The target is a Bacteroidota protein of the polyketide cyclase / dehydrase and lipid transport family.

Target sequence, possibly a single domain: MAQFESGVKYVPYSQEQVFNKLSDLSNLESVRDKLADKVQGMEFDSDSLSFTVQGISITLRIIEREPYKCVKFESEKSPVPMNLWIQILPVEAGQAKLKVTIRAEVNMFMKAMVAKPLQDGVDKLAEMLSMIPY

Starting minibinder: SEMERLMIVVLRLEIPDVEDPAMKRRLKRALASGDPRLMAEALEAVGEEMLPEVEAKNERNSEDDGGEEYRRLPN

A model of the two together, with the target as the first chain:
Amino acid sequence: MAQFESGVKYVPYSQEQVFNKLSDLSNLESVRDKLADKVQGMEFDSDSLSFTVQGISITLRIIEREPYKCVKFESEKSPVPMNLWIQILPVEAGQAKLKVTIRAEVNMFMKAMVAKPLQDGVDKLAEMLSMIPY
Amino acid sequence: SEMERLMIVVLRLEIPDVEDPAMKRRLKRALASGDPRLMAEALEAVGEEMLPEVEAKNERNSEDDGGEEYRRLPN
């Protein structure tokens, strides 16, 4: 089991606005172009996100919605079984801060191999989430 | 195999980010060879080189989460 955390991202939207937008992933259609520069085949529905990277298909499904603090995902299709959390906290002036965490079920060899791509991935996802108009 | 496919994907993702020209050439040769042993050896070598930096970054990020793994956000 290995865990990877993003840095914190601040957004000029409330905790509730962020949570509501991310609780229905079909809402992300408006930012598809911003997300497409490194991934292919981005598809959304209310509780799943699918994409392809370097020929590997990945699907993440929301398995827990904790108003307004957290949206938790589980990998449904992925070469590495994982969970992903988007944690949301309020800050002053009706704004919010975000952190993304991945926990991956890997042995020592797999950890050494995937650590960099997973850390880079979680950091990139947090950056992309900071650009969404909530 | 699934492991071979994963190694290919990881090699393709990591080669652009490797700064050391000798290591970058090693990774490219391993990918081009299609040989699972060469790919695993190259990934192990780059992983050993990269892992301390990745762990240090992850540790810095996790300091804002001092006991509540995914429910705590940094200040």

All structures and binding effects here are computational predictions, with no experimental measurements behind them.

The binder's R12, in helix 1, rests against target Q54. Is R to L at position 12 worth making?

Result: Not for binding; no real change is expected. L12 keeps the contact with Q54, which suggests that it needs no positive charge. Elsewhere, binder Y70 gains a hydrogen bond to the backbone of target L98. The starting sequence remains the working design, on which each mutation is tried.

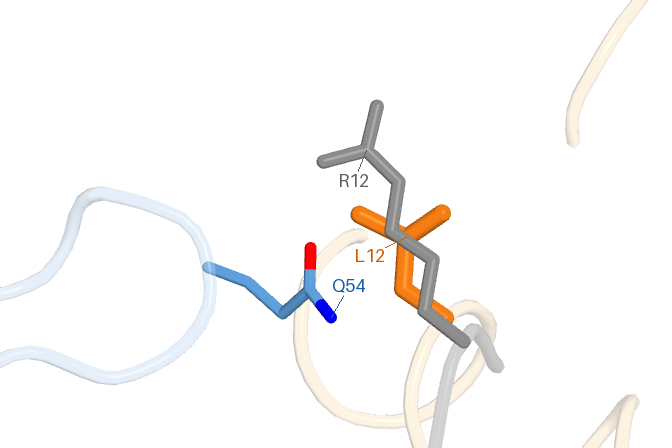
R to L at position 12 beside target Q54, with the old side chain in gray, the new one in orange and the target in blue. In every panel, a dashed line is a polar contact in that particular model; the description keeps to bonds found in a majority of the models.

Binder A32, in helix 2, makes no lasting contact with the target. Good or bad for binding: A to K at position 32?

Result: Neither, by prediction. K32 also finds no partner, probably because it sits too far from the target. The mutation is not kept.

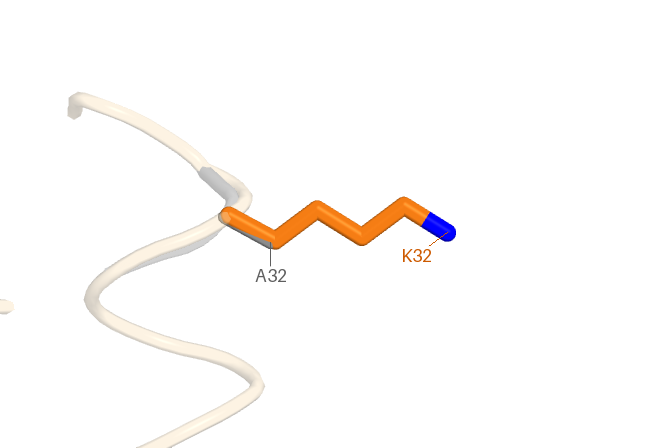
A to K at position 32, with the old binder laid onto the new pose and no target residue near enough to draw.

Binder E69, in helix 4, only grazes target Q87. Is E to D at position 69 expected to keep, gain or lose binding?

Result: It is expected to keep it. D69 just brushes target L89, and binder N61 gains a hydrogen bond to target D123. Shortening a lightly engaged acidic side chain seems to matter little, and E69 stays.

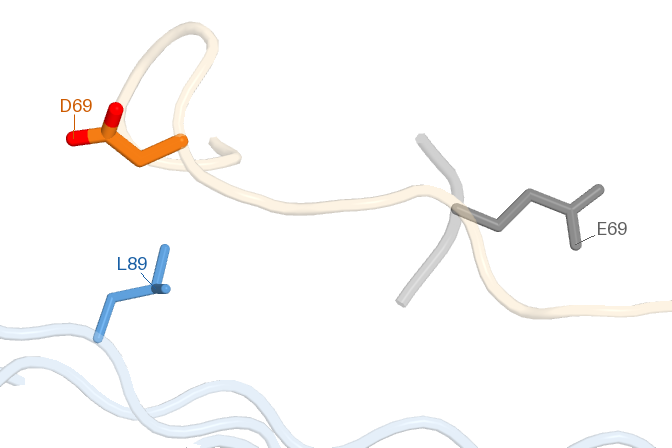
E to D at position 69 near target L89, with the old binder laid onto the new pose.

Binder Y70, also in helix 4, lies against Q87 on a target strand. What is the net effect of Y to W at position 70?

Result: A net gain in predicted binding. W70 keeps Q87 and also reaches target V8, L89, K97, L98 and K99. Its larger ring probably covers more of this surface, where even the lysines offer nonpolar stems. Binder D65 also gains a contact with target V8, a hydrogen bond to Y10 and a salt bridge with K97. W70 joins the working design.

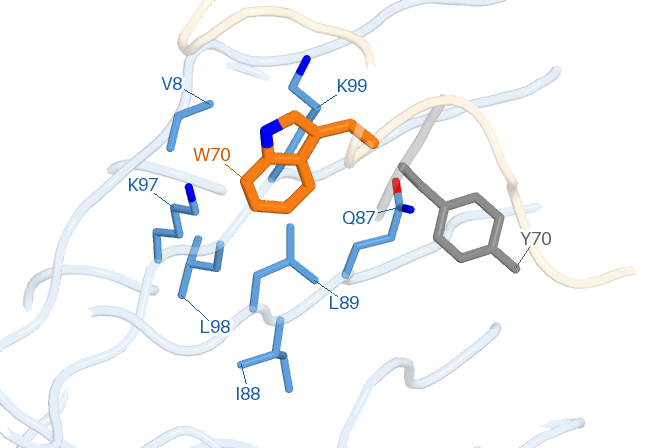
Y to W at position 70 among target V8, Q87, I88, L89, K97, L98 and K99, with the old binder laid onto the new pose.

Binder E14, in helix 1, touches target K116. If E to W at position 14 were made, would binding suffer?

Result: No, it is predicted to hold steady. W14 still touches K116 and hydrogen-bonds to the backbone of target M113, while binder L13 reaches target P117. These additions may be offset by removing a negative charge near a lysine. The working design keeps E14.

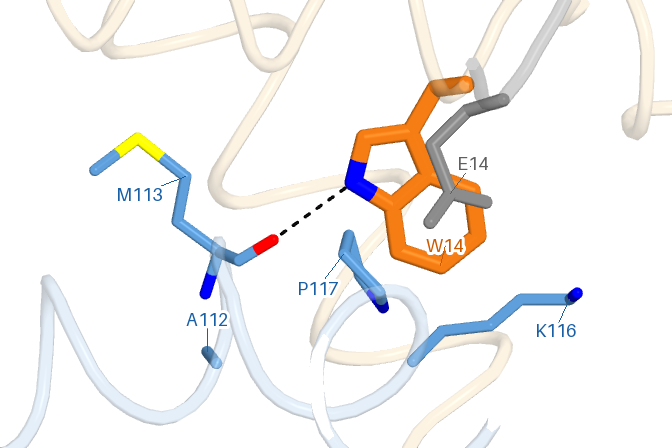
E to W at position 14, with target A112, M113, K116 and P117.

Binder W70 spreads across target V8, Q87, L89 and K97 to K99. Is W to D at position 70 a worthwhile step?

Result: Probably not; binding is predicted to fall sharply. D70 barely reaches Q87, and contacts shift far away too, with binder L6 leaving target P79 and binder A40 leaving target F109. The order of W, then Y, then D suggests that this patch rewards a broad aromatic surface, which a small charged group cannot supply. W70 stays.

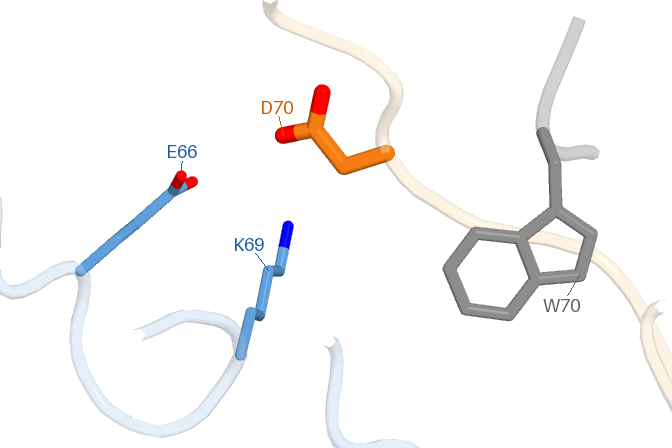
W to D at position 70, with target E66 and K69 and the old binder laid onto the new pose.

Binder V9, in helix 1, sits against target Q54 and I56. Good or bad for binding: V to A at position 9?

Result: Good, according to the prediction. A9 keeps both partners, and binder L6 gains a contact with target M110. Alanine favors a helix more than valine does and may let this one settle more comfortably, though the contacts alone explain little. A9 is carried forward alongside W70.

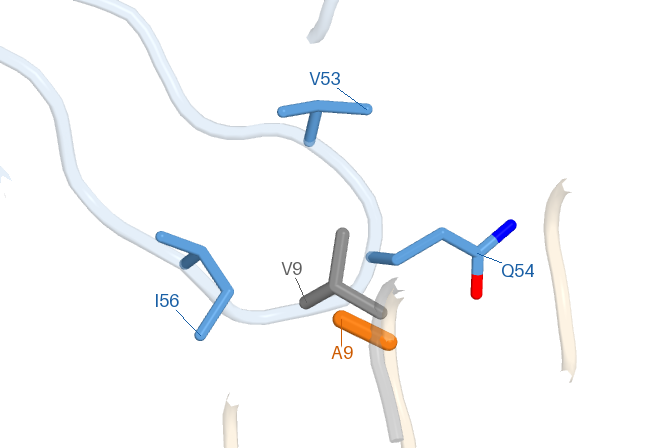
V to A at position 9, with target V53, Q54 and I56.

Binder L6, in helix 1, nestles against target P79, M110 and M113. Should L to P at position 6 keep, gain or lose binding?

Result: It is predicted to lose a great deal. P6 retains only M110. Binder A9, V10 and L13 pick up other contacts, but A9 and R12 leave target Q54, and binder E55 loses its salt bridge with target K111. Proline lacks both leucine's reach and a backbone NH, so it probably underfills the nonpolar patch and disturbs the helix. L6 stays.

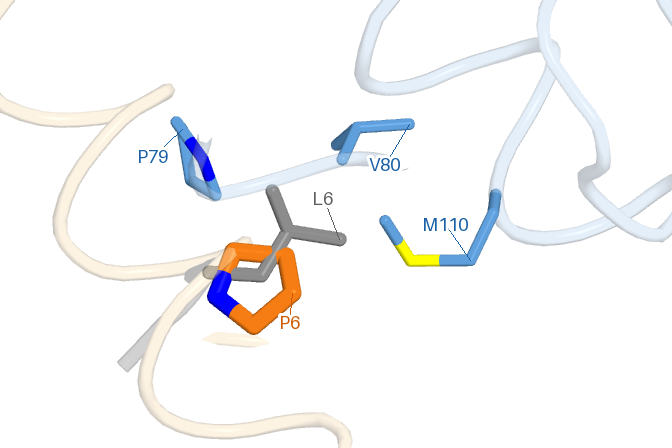
L to P at position 6 near target P79, V80 and M110, with the old binder laid onto the new pose.

Binder E48, in helix 3, makes only glancing contact with target A112. What is the net effect of giving the working design E to V at position 48?

Result: A large net loss in predicted binding. V48 has no stable target contact. Binder E14 leaves target P117, and hydrogen bonds disappear from binder N61 to target D123 and from binder D64 to the backbone of target V8. The local contacts do not explain so large a drop, though valine's branched side chain may unsettle the helix. E48 is retained.

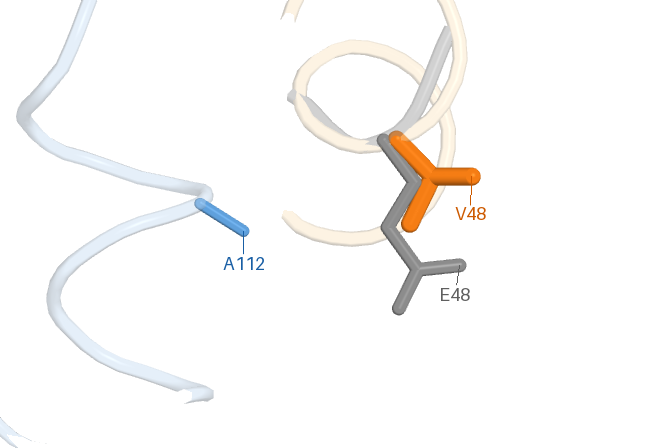
E to V at position 48, with target A112.

Binder N61, in helix 3, lies along target E5, S6 and G7. It hydrogen-bonds to the E5 backbone, to target D123 and, through its own backbone, to target K99. Would binding suffer with N to H at position 61?

Result: Yes, it is predicted to suffer. H61 stays along the same stretch and bonds to the E5 and G7 backbones, but loses D123 and K99. Binder D64 also lets go of target V8, and binder D65 loses its packing against target K97. The bulkier ring probably fits this polar network less well, and N61 stays.

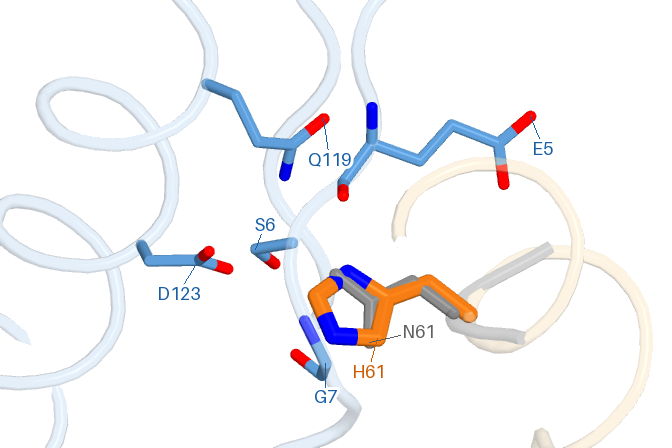
N to H at position 61, with target E5, S6, G7, Q119 and D123.

Binder E55, in helix 3, forms a salt bridge with target K111. Is E to R at position 55 worth it?

Result: Probably not; binding is predicted to fall. R55 finds no lasting partner, although binder V54 gains a contact with target F4. The likely cause is the charge reversal, which removes the salt bridge and puts a positive group near a lysine. The working design keeps E55.

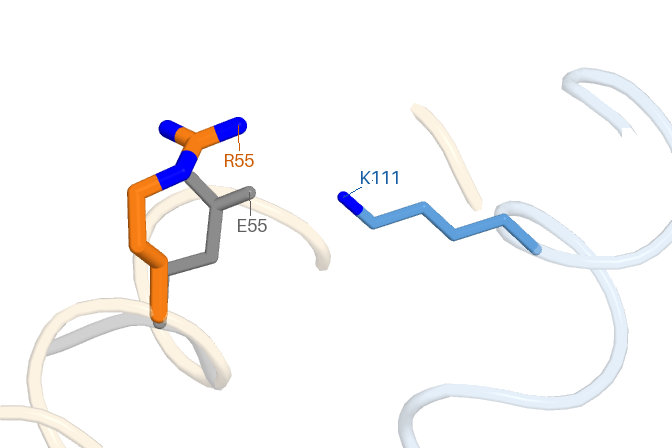
E to R at position 55, with target K111.

Binder P74, in the C-terminal loop, touches target C70 and W85, and its backbone hydrogen-bonds to W85. Good or bad for binding: P to V at position 74?

Result: Good; predicted binding improves. V74 sits against target W85, Q87 and T101, and neighboring binder L73 gains target K69 and L89. The C70 contact and the bond to W85 go, as do the links from binder N61 to target D123 and from binder D64 to target V8. Without proline's constraint, the tail may lie against the target's strands well enough to outweigh these losses. V74 joins the working design.

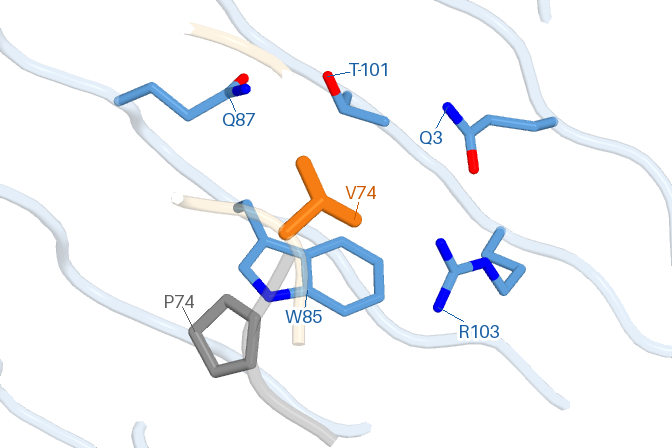
P to V at position 74 near target Q3, W85, Q87, T101 and R103, with the old binder laid onto the new pose.

Binder E2, early in helix 1, has no regular partner on the target. Is E to M at position 2 expected to keep, gain or lose binding?

Result: It is expected to keep it. M2 reaches target P79, but this contact may be too peripheral to matter. The mutation is not carried forward.

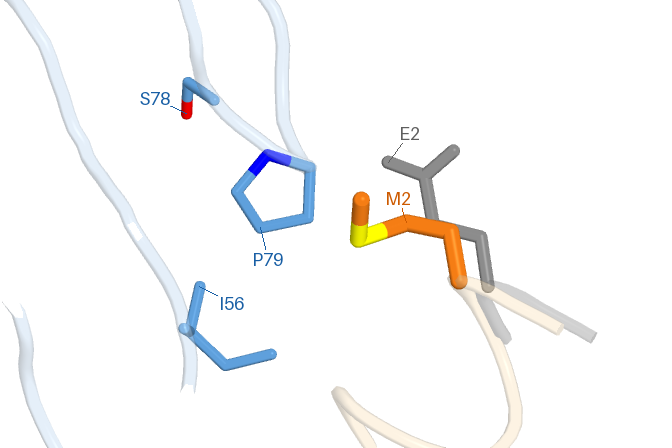
E to M at position 2, with target I56, S78 and P79.

Binder L13, in helix 1, leans on target V53 and Q54. What is the net effect of L to I at position 13?

Result: No net effect is predicted for this step. I13 touches the same residues, suggesting that either nonpolar shape serves here. L13 stays.

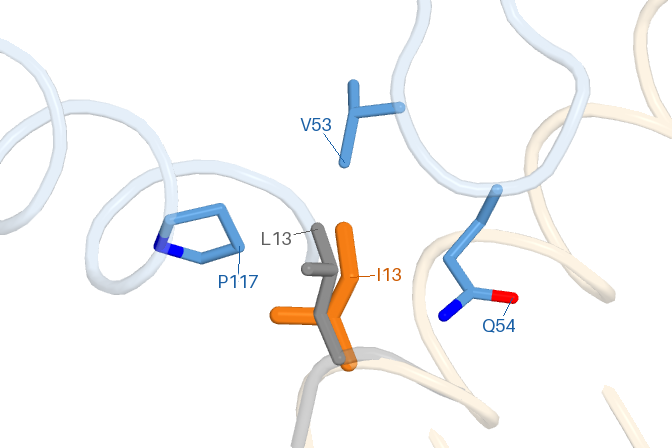
L to I at position 13, with target V53, Q54 and P117.

Binder N58, in helix 3, hydrogen-bonds to the backbone of target Q3 and E5 and rests on F4. If N to D at position 58 were made, would binding suffer?

Result: Yes, predicted binding suffers badly. D58 only skims those residues. Binder L73 gains contacts, but N61, E69 and W70 each lose one, and binder R71 comes near the like-charged target K69. Asparagine can both donate and accept hydrogen bonds along a strand's backbone, whereas aspartate only accepts and brings a negative charge near target E5. That probably explains the loss, and N58 is kept.

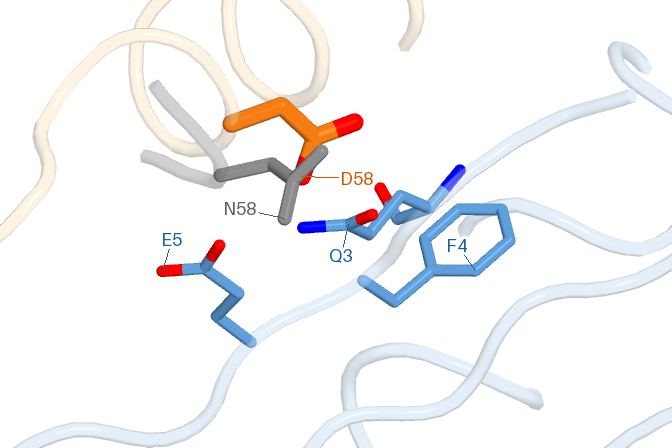
N to D at position 58 beside target Q3, F4 and E5, with the old binder laid onto the new pose.

In the working design, binder E2 still has no firm contact with the target. Is E to R at position 2 worth making?

Result: Not for binding; little change is expected. R2 finds no partner either, and binder A40 loses its contact with target F109. With E, M and R faring alike, this position appears tolerant. E2 stays.

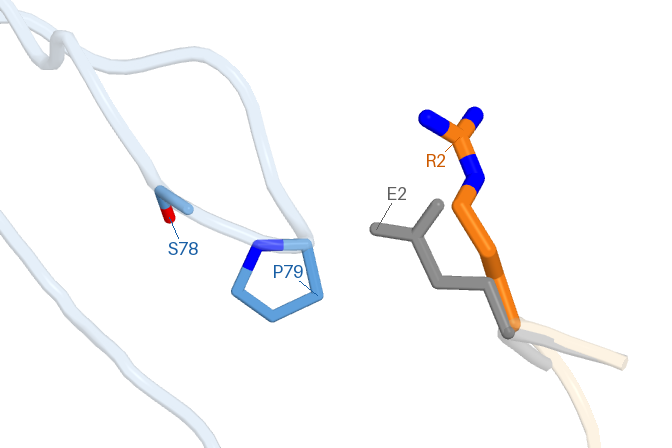
E to R at position 2, with target S78 and P79.

The best design overall combines Y to W at position 70, V to A at position 9 and P to V at position 74. It is predicted to bind far better than the start, and its interface is modelled with confidence.

Final sequence: SEMERLMIAVLRLEIPDVEDPAMKRRLKRALASGDPRLMAEALEAVGEEMLPEVEAKNERNSEDDGGEEWRRLVN

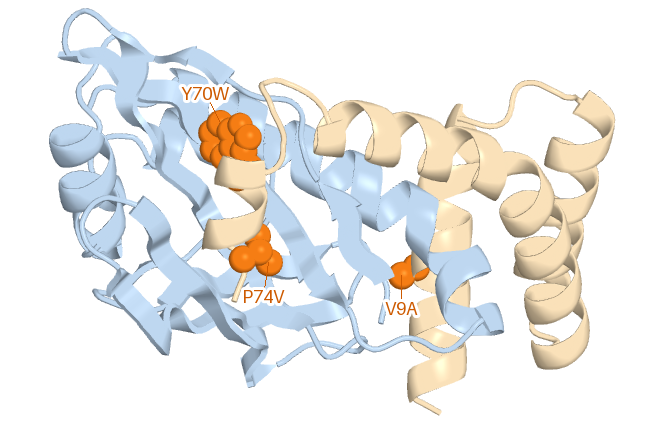
The whole final complex, with the target in pale blue, the binder in pale orange and side chains that differ from the start as orange spheres.

What does this target want from a binder?

On the target's strands, the predictions favor broad nonpolar cover: tryptophan at binder position 70 over Q87, L89 and K97 to K99, and valine at 74 against W85, Q87 and T101, with binder L73 alongside. In binder helix 1, they favor leucine at 6 against target P79, M110 and M113, and a small alanine at 9 facing target Q54 and I56. Either leucine or isoleucine serves at 13.

In binder helix 3, the predictions favor specific polar groups: asparagines at 58 and 61 to bond with the backbone of the target's N-terminal strand, and a negative charge at 55 to pair with target K111. Glutamate at 48 is preferred over valine despite its slight contact.

The changes predicted to cost the most are aspartate at 58 or 70, proline at 6 and valine at 48, followed by histidine at 61 and arginine at 55. Binder positions 2, 12, 14, 32 and 69 tolerate the mutations tried, and an added contact there does not by itself improve predicted binding.